# Design review: a nanobody against a bacterial HEPN domain-containing protein

Target, the HEPN domain-containing protein: MKEDDIRILIQYRMEQADTALADAKFLIDGQRSPQSIVNRSYYAMFYAALALLQCQTKTPSKHTGVISLFDTEFVLKGVFPKELSKNFHKAFELRQKSDYRVMKKISAEQALDTWRKAREFVVALKNHVPP

Starting binder, a 121-residue nanobody: QVQLQESGGGLVQAGGSLRLSCTYSGQTSNIAAFGWFRQAPGKERETVATISVLFGWTQYADAVKGRFTISRDNAKDTVYLEMNSLKPEDTAVYYCASINYYSPPGEYDNWGQGTQVTVSS

The predicted pose of the binder on its target:
């Protein structure tokens, strides 16, 4: 894949991250389901992480592959602080519990916190791939 | 705090070449990218070239594409700007800058004092 094609793909993934953040904000403003807000916030993080992995020509096919590679390729190597990994894992866990449902409902407060963490996550990753 | 120090500026004939260096030190573990910027008298400062720390991806202003090359030697904590085929319109003070991963995108946080490049006809 040519360098220009890779940059177009990365830009597309970052646009997907931005769209997911905006969707989550729309849901927050409309006082919609915390589960939906967490879902969109998680996908914002997912798309941003995928963008960076695709800079390394990695294309994991599973969510756990994206999260695992983000940790091993960036966090363990000191590129990002452990806090970003914790936030990514927490969002994934909250999304999983929402899908399995049952135990505890996600509170509006947890959903808002997840969205704020997702914004920080996306900003941090974007600064490593300037336009 | 990040400290940036430019060197290598000077006077050069049109068509000539020059290599700028920017050494960096201090709390550099949070830096996401470096850039070279320039400001000619009476003009706004403009981006010349940027390089991402993680991927080594480069971006260039249209006016310098194919003539300038940004690079980084992490072992020497130095960013370079190789300038070839210089033109009188490249005359400016050149600044090195860096952006931390947590900063607003495009808002470079740390700046050197600049080095003068003068290209004579």
């Amino acid at each position: 894949m040519k360098e220009d094609d890779i940059r177009i793909l990365i830009q597309y993934r970052m646009e997907q991250a931005d769209t997911a953040l905006a969707d989550a904000k729309f849901l927050i403003d409309g006082q919609r389901s915390p589960q939906s807000i967490v879902n969109r916030s998680y996908y914002a993080m997912f798309y941003a992480a995928l963008a960076l992995l695709q800079c390394q020509t990695k294309t994991p096919s599973k969510h756990t592959g994206v999260i695992s590679l983000f940790d091993t390729e960036f966090v363990l190597k000191g590129v990002f602080p452990k806090e970003l990994s914790k936030n990514f894992h927490k969002a994934f866990e909250l999304r999983q519990k929402s899908d399995y449902r049952v135990m505890k409902k996600i509170s509006a407060e947890q959903a808002l916190d997840t969205w704020r963490k997702a914004r920080e996550f996306v900003v941090a990753l974007k600064n490593h791939v300037p336009p | 705090q990040v400290q940036l120090q430019e060197s290598g500026g000077g006077l050069v004939q049109a068509g000539g070449s020059l290599r700028l260096s920017c050494t960096y030190s201090g709390q550099t573990s949070n830096i996401a990218a470096f850039g070279w910027f320039r400001q000619a008298p009476g003009k706004e400062r403009e981006t010349v070239a940027t390089i991402s720390v993680l991927f080594g991806w480069t971006q260039y202003a249209d006016a310098v594409k194919g003539r300038f090359t940004i690079s980084r030697d992490n072992a020497k904590d130095t960013v370079y700007l190789e300038m070839n085929s210089l033109k009188p319109e490249d005359t400016a003070v050149y600044y090195c800058a860096s952006i931390n991963y947590y900063s607003p995108p495009g808002e470079y946080d740390n700046w050197g004092q600049g080095t003068q490049v003068t290209v004579s006809s």

The site considered here included the target's helical residues R7, L52, C55, Q56, F74 and L84, its G78–P81 loop, and its last helix and tail, V123–P131. All structures and binding outcomes were computed, and none was measured. Numbering runs sequentially along each chain and follows no antibody scheme.

## Mutant 1

The binder's mutations were I to S at position 31 (CDR1) and L to V at position 54 (CDR2). The starting design, which served as the first reference, could not be placed reliably on the target. In this variant, predicted binding was weaker. Its placement was also uncertain, so contacts offered no explanation.

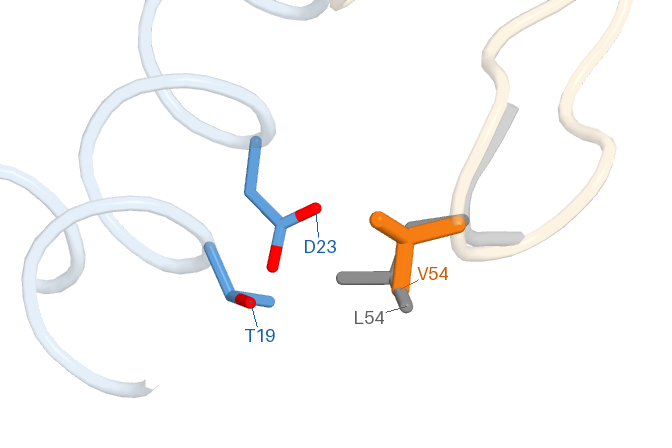
L to V at position 54, with the old binder laid onto the new pose, the old side chain gray, the new one orange, and target T19 and D23 blue. Dashes in these pictures mark polar contacts in a single prediction; the text follows the consensus of the predictions, so the two can differ.

## Mutant 2

N to Y at position 30 (CDR1) came with I to R at position 99 and N to R at position 100 (both CDR3). The old residues had no dependable contacts. With these mutations, the modelled binder held the target far more firmly and became the reference.

A defined pose emerged: Y30 lay against the target's G78–P81 loop, R99 hydrogen-bonded to target N127, and R100 grazed that same residue. An aromatic ring plausibly suited the largely nonpolar loop, as arginine suited the asparagine's amide, but no mutation was tested alone.

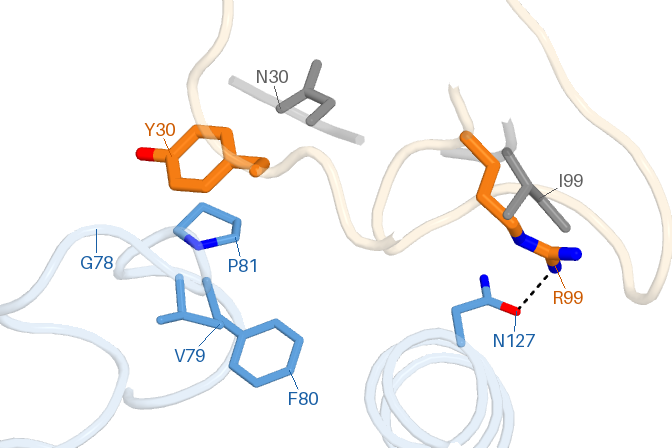
N to Y at position 30 and I to R at position 99, with target G78–P81 and N127.

## Mutant 3

S to E at position 103 (CDR3) replaced a residue whose backbone hydrogen-bonded to target N127. The mutation seemed to help predicted binding and was kept.

E103 only brushed N127, but binder Y30 gained a backbone hydrogen bond to target G78, binder S52 met target P130, and binder L54 shifted from target V79 to L52. Binder A32 and W57 lost contact with target N127 and C55, respectively. The benefit may have come from this resettling.

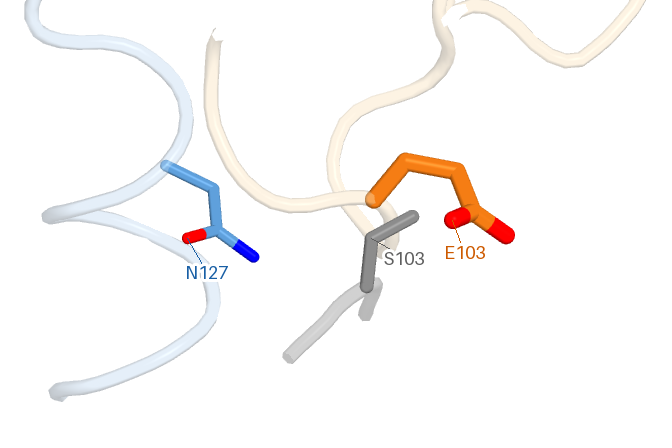
S to E at position 103, with target N127.

## Mutant 4

A to V at position 33 (CDR1) accompanied E to V at position 103. A33 had no consistent contact, and E103 skimmed target N127. This sequence was predicted to bind more loosely and was dropped.

V33 grazed N127 and the V103 backbone bonded to it. Despite other gains, binder Y30, L54 and F55 lost their respective links to target G78, L52 and I10, which may have tipped the balance.

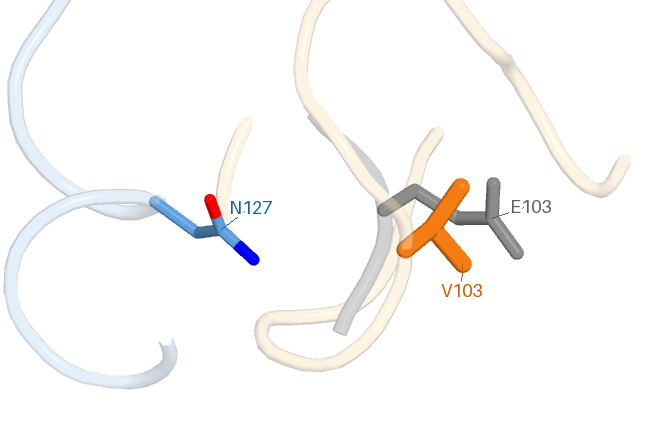
E to V at position 103, with target N127.

## Mutant 5

This mutant combined L to S at position 54, F to N at position 55 and Y to G at position 102. In CDR2, L54 had rested on target L52, F74 and H128, and F55 on target I10, L52, C55 and P130. Y102 had brushed target N127. Computed binding was far weaker than in the reference, and no reliable pose remained. Small polar side chains probably could not cover this hydrophobic patch, though glycine may also have loosened CDR3.

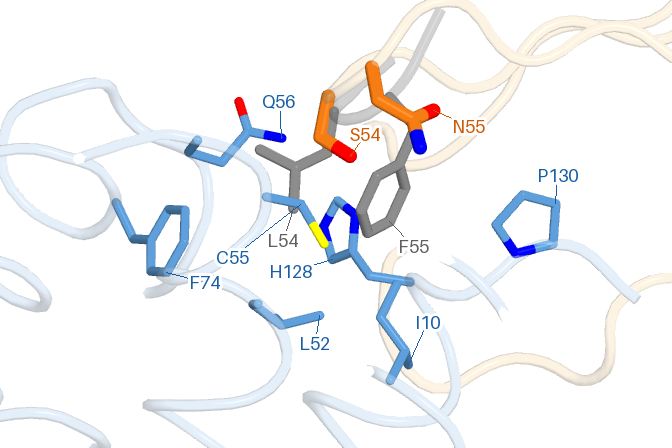
L to S at position 54 and F to N at position 55, laid onto the earlier pose near target I10, L52, C55, F74, H128 and P130.

## Mutant 6

The mutations were S to G at position 52, Y to F at position 101 and P to V at position 104. Binder S52 had touched target P130. In CDR3, Y101 had lain against target F80, P81 and A124 with its backbone bonded to N127, which P104 grazed. The modelled binder held the target far less firmly.

F101 and V104 kept their predecessors' contacts, while G52 had no steady partner. The three links lost in mutant 4 disappeared again, although binder A32 and R99 gained contacts with N127. Losing tyrosine's hydroxyl or proline's rigidity may have mattered, but the effects could not be separated.

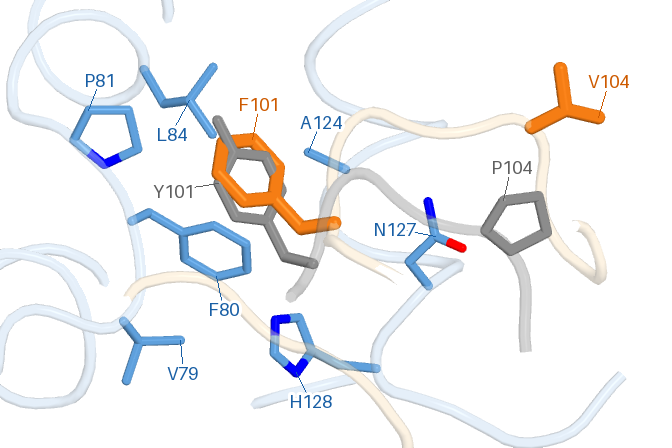
Y to F at position 101 and P to V at position 104, near target F80, P81, A124 and N127.

## Mutant 7

E to Q at position 103 and P to K at position 104 changed two residues that scarcely reached target N127. The pair seemed neutral for predicted binding and was not kept. Q103 bonded to N127 through its backbone and K104 stayed peripheral, suggesting that this edge tolerated a change of charge.

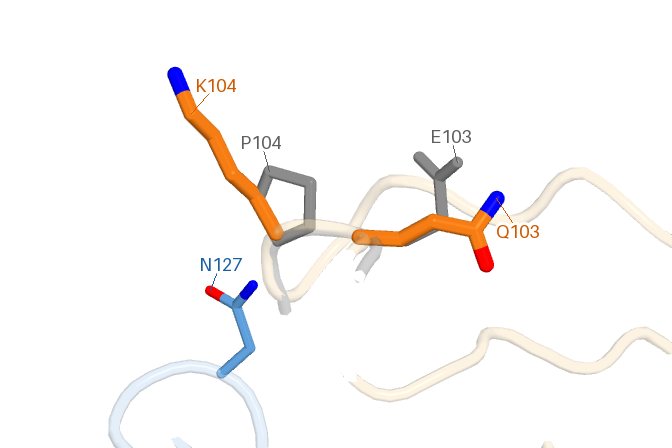
E to Q at position 103 and P to K at position 104, with target N127.

## Mutant 8

A to Q at position 32 (CDR1) was paired with W to Y at position 57 (CDR2). A32 had sat against target H128, and W57 had spanned target E3, I6, R7, I10 and P130. This sequence was predicted to bind far more loosely, and its pose became uncertain. Glutamine may have crowded a tight spot, or tyrosine may have covered too little surface.

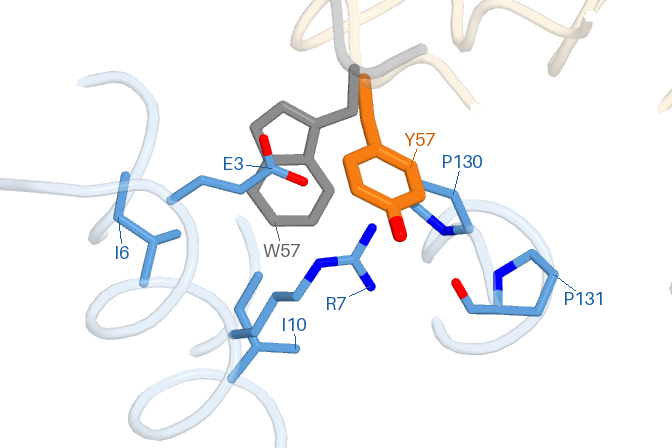
W to Y at position 57, laid onto the earlier pose near target E3, I6, R7, I10, P130 and P131.

## Mutant 9

Y to Q at position 30 came with Q to W at position 59 (CDR2). Y30 had engaged target G78, F80 and P81, and Q59 had hydrogen-bonded to the backbone of target P131. In this variant, predicted binding was far weaker, with no dependable placement. Removing the ring, replacing a polar contact with bulk, or both could have been responsible.

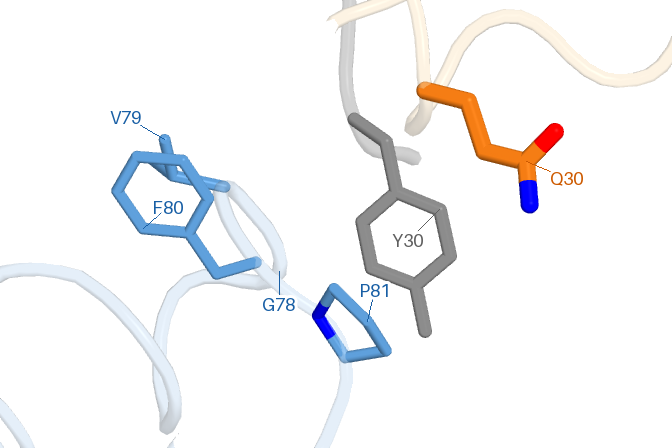
Y to Q at position 30, with target G78–P81.

## Mutant 10

L to V at position 54, alone this time, shortened a side chain touching target L52, F74 and H128. The modelled binder held the target less firmly. V54 retained F74 and H128 but missed L52, so the longer leucine probably filled the hydrophobic patch better.

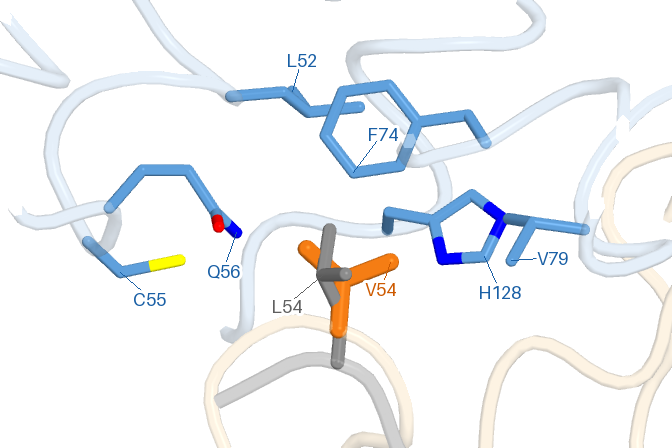
L to V at position 54, near target L52, F74, V79 and H128.

## Mutant 11

S to T at position 29 (CDR1) joined E to V at position 103. The old residues had lightly touched target G78 and N127, respectively. The pair seemed to help predicted binding, and this mutant became the reference.

T29 settled against G78, perhaps through its added methyl group, while V103 only brushed N127. The same valine had been part of a loss in mutant 4, so the accompanying mutation appeared to matter.

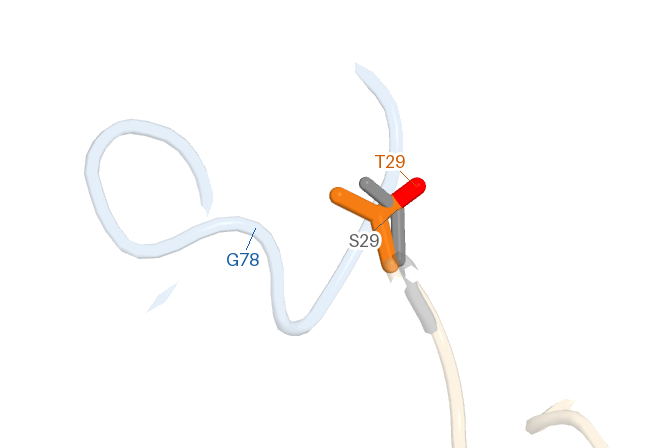
S to T at position 29, with target G78.

## Mutant 12

A to V at position 33 was combined with S to G at position 52. Binder A33 had lacked a steady partner, and S52 had rested on target P130. This sequence was predicted to bind more tightly, and both mutations were carried forward.

V33 grazed target N127, and G52 made no lasting contact. Binder Y30 and L54 gained target V79, and binder A32 gained N127, while links to target G78 and the contact between L54 and target L52 were lost. The benefit probably came from repositioned loops. Each mutation had earlier appeared in a weaker mutant, suggesting a dependence on context.

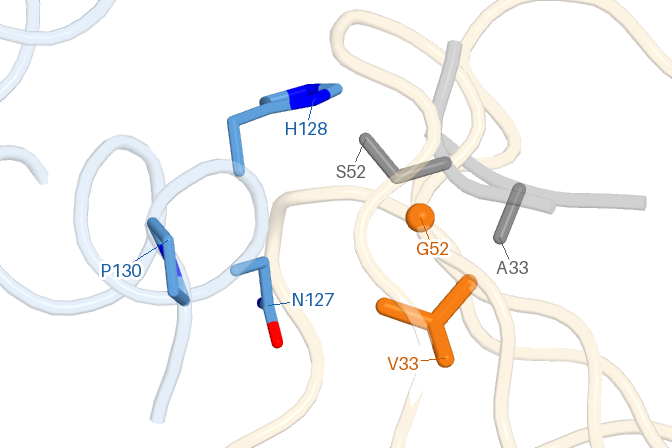
A to V at position 33 and S to G at position 52, with target N127, H128 and P130.

## Mutant 13

The mutations were Y to L at position 30 and R to Q at position 99. Y30 had covered target V79, F80 and P81, and R99 had hydrogen-bonded to target N127. Computed binding was far weaker than in the reference.

Q99 preserved the hydrogen bond, but L30 did not hold the loop, and binder Y101 lost target L84. The missing ring was the likelier cause, though the lost charge could have contributed.

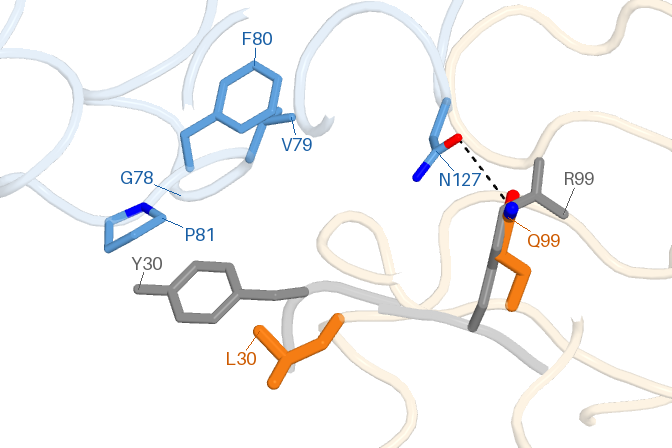
Y to L at position 30 and R to Q at position 99, with target G78–P81 and N127.

## Mutant 14

Y to N at position 30 and R to I at position 99 restored the starting residues at the contacts with target V79–P81 and N127. The modelled binder held the target far less firmly. N30 found no stable partner, I99 could not hydrogen-bond through its side chain, and binder Y101 again lost target L84. Together, these two positions probably supplied much of the gain in mutant 2.

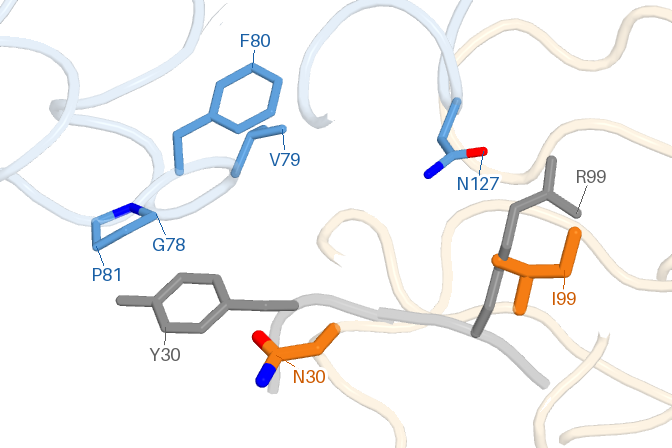
Y to N at position 30 and R to I at position 99, with target G78–P81 and N127.

## Mutant 15

V to G at position 103 removed the side chain from a residue whose backbone now bonded to target N127. This seemed to hurt predicted binding severely. The bond survived, so contacts did not explain the loss. Glycine may have made CDR3 too flexible.

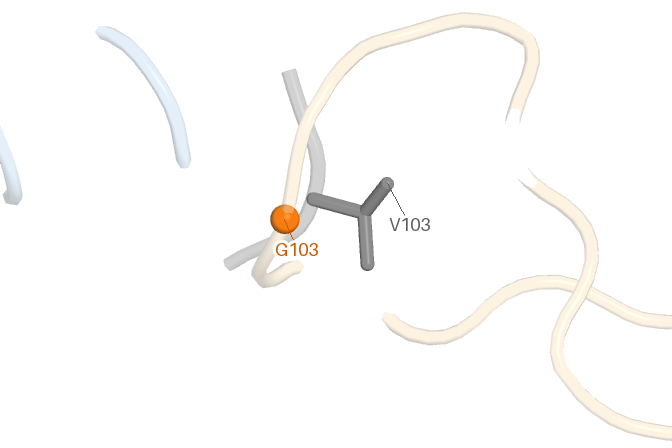
V to G at position 103, with no target residue close enough to draw.

## Mutant 16

Y to V at position 30 accompanied V to H at position 103. The old residues had engaged target V79–P81 and N127, respectively. This sequence was predicted to bind more loosely.

H103 kept the backbone bond, but V30 had no steady contact, probably being too short for the loop. Binder T58 gained a backbone bond to target R7, while binder Q59 and Y101 lost target P131 and L84.

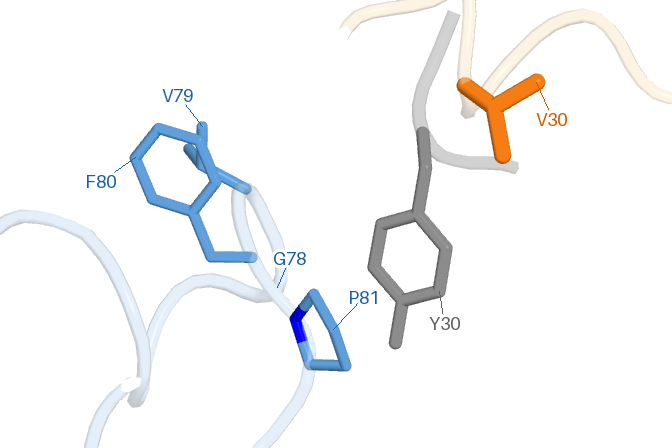
Y to V at position 30, with target G78–P81.

## Mutant 17

Y to F at position 30 came with I to L at position 31. Y30 had lain on target V79–P81, and I31 had skimmed target H128. Predicted binding was about as strong as in the reference, which stayed in place. F30 covered target G78–P81 and L31 remained marginal, suggesting that the ring mattered more than its hydroxyl.

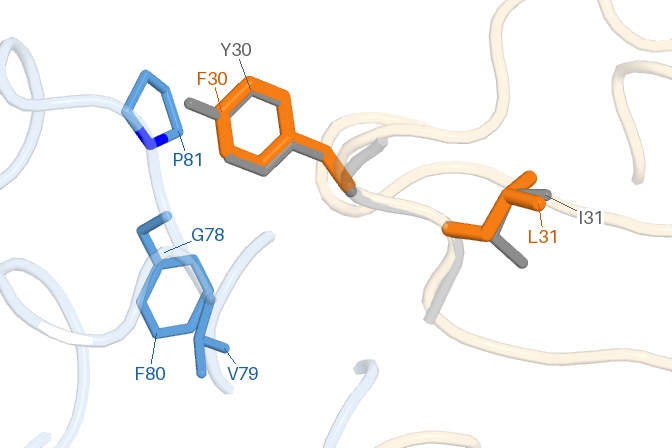
Y to F at position 30 and I to L at position 31, with target G78–P81.

## The final design and what the target favored

The best design was mutant 12, with a confidently modelled interface and far stronger predicted binding than the start: QVQLQESGGGLVQAGGSLRLSCTYSGQTTYIAVFGWFRQAPGKERETVATIGVLFGWTQYADAVKGRFTISRDNAKDTVYLEMNSLKPEDTAVYYCASRRYYVPPGEYDNWGQGTQVTVSS

It carried T29, Y30, V33, G52, R99, R100 and V103 in place of the starting residues.

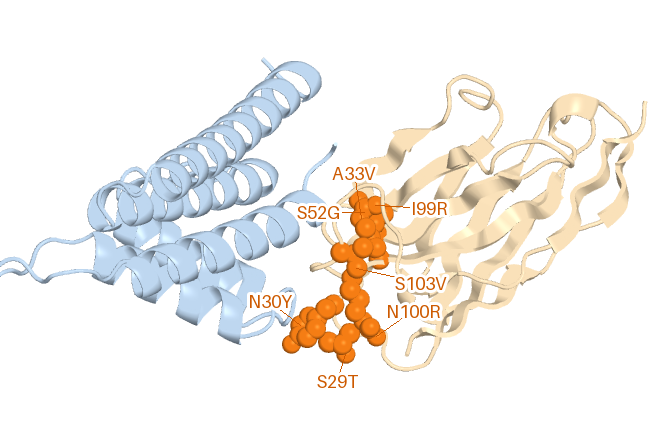
The final complex, with the target pale blue, the binder pale orange, and side chains that differ from the start as orange spheres.

The predictions favored an aromatic ring at binder position 30, against target V79–P81, and large hydrophobic residues at positions 54 and 55, around target F74. They also favored a hydrogen-bonding side chain at position 99, facing target N127, although that position never changed alone.

Binder Y101 bridged target F80, P81, L84 and A124, and the backbones of Y101 and V103 bonded to N127. Binder W57 hydrogen-bonded to the backbone of target H128 and V129 and, with Q59, covered the tail, while the small A32 fitted against target N127 and H128. Combined mutants supported keeping A32, W57, Q59 and Y101.

The predictions disfavored nonaromatic residues at position 30, smaller or polar residues at the 54–55 pair, and glycine at position 103.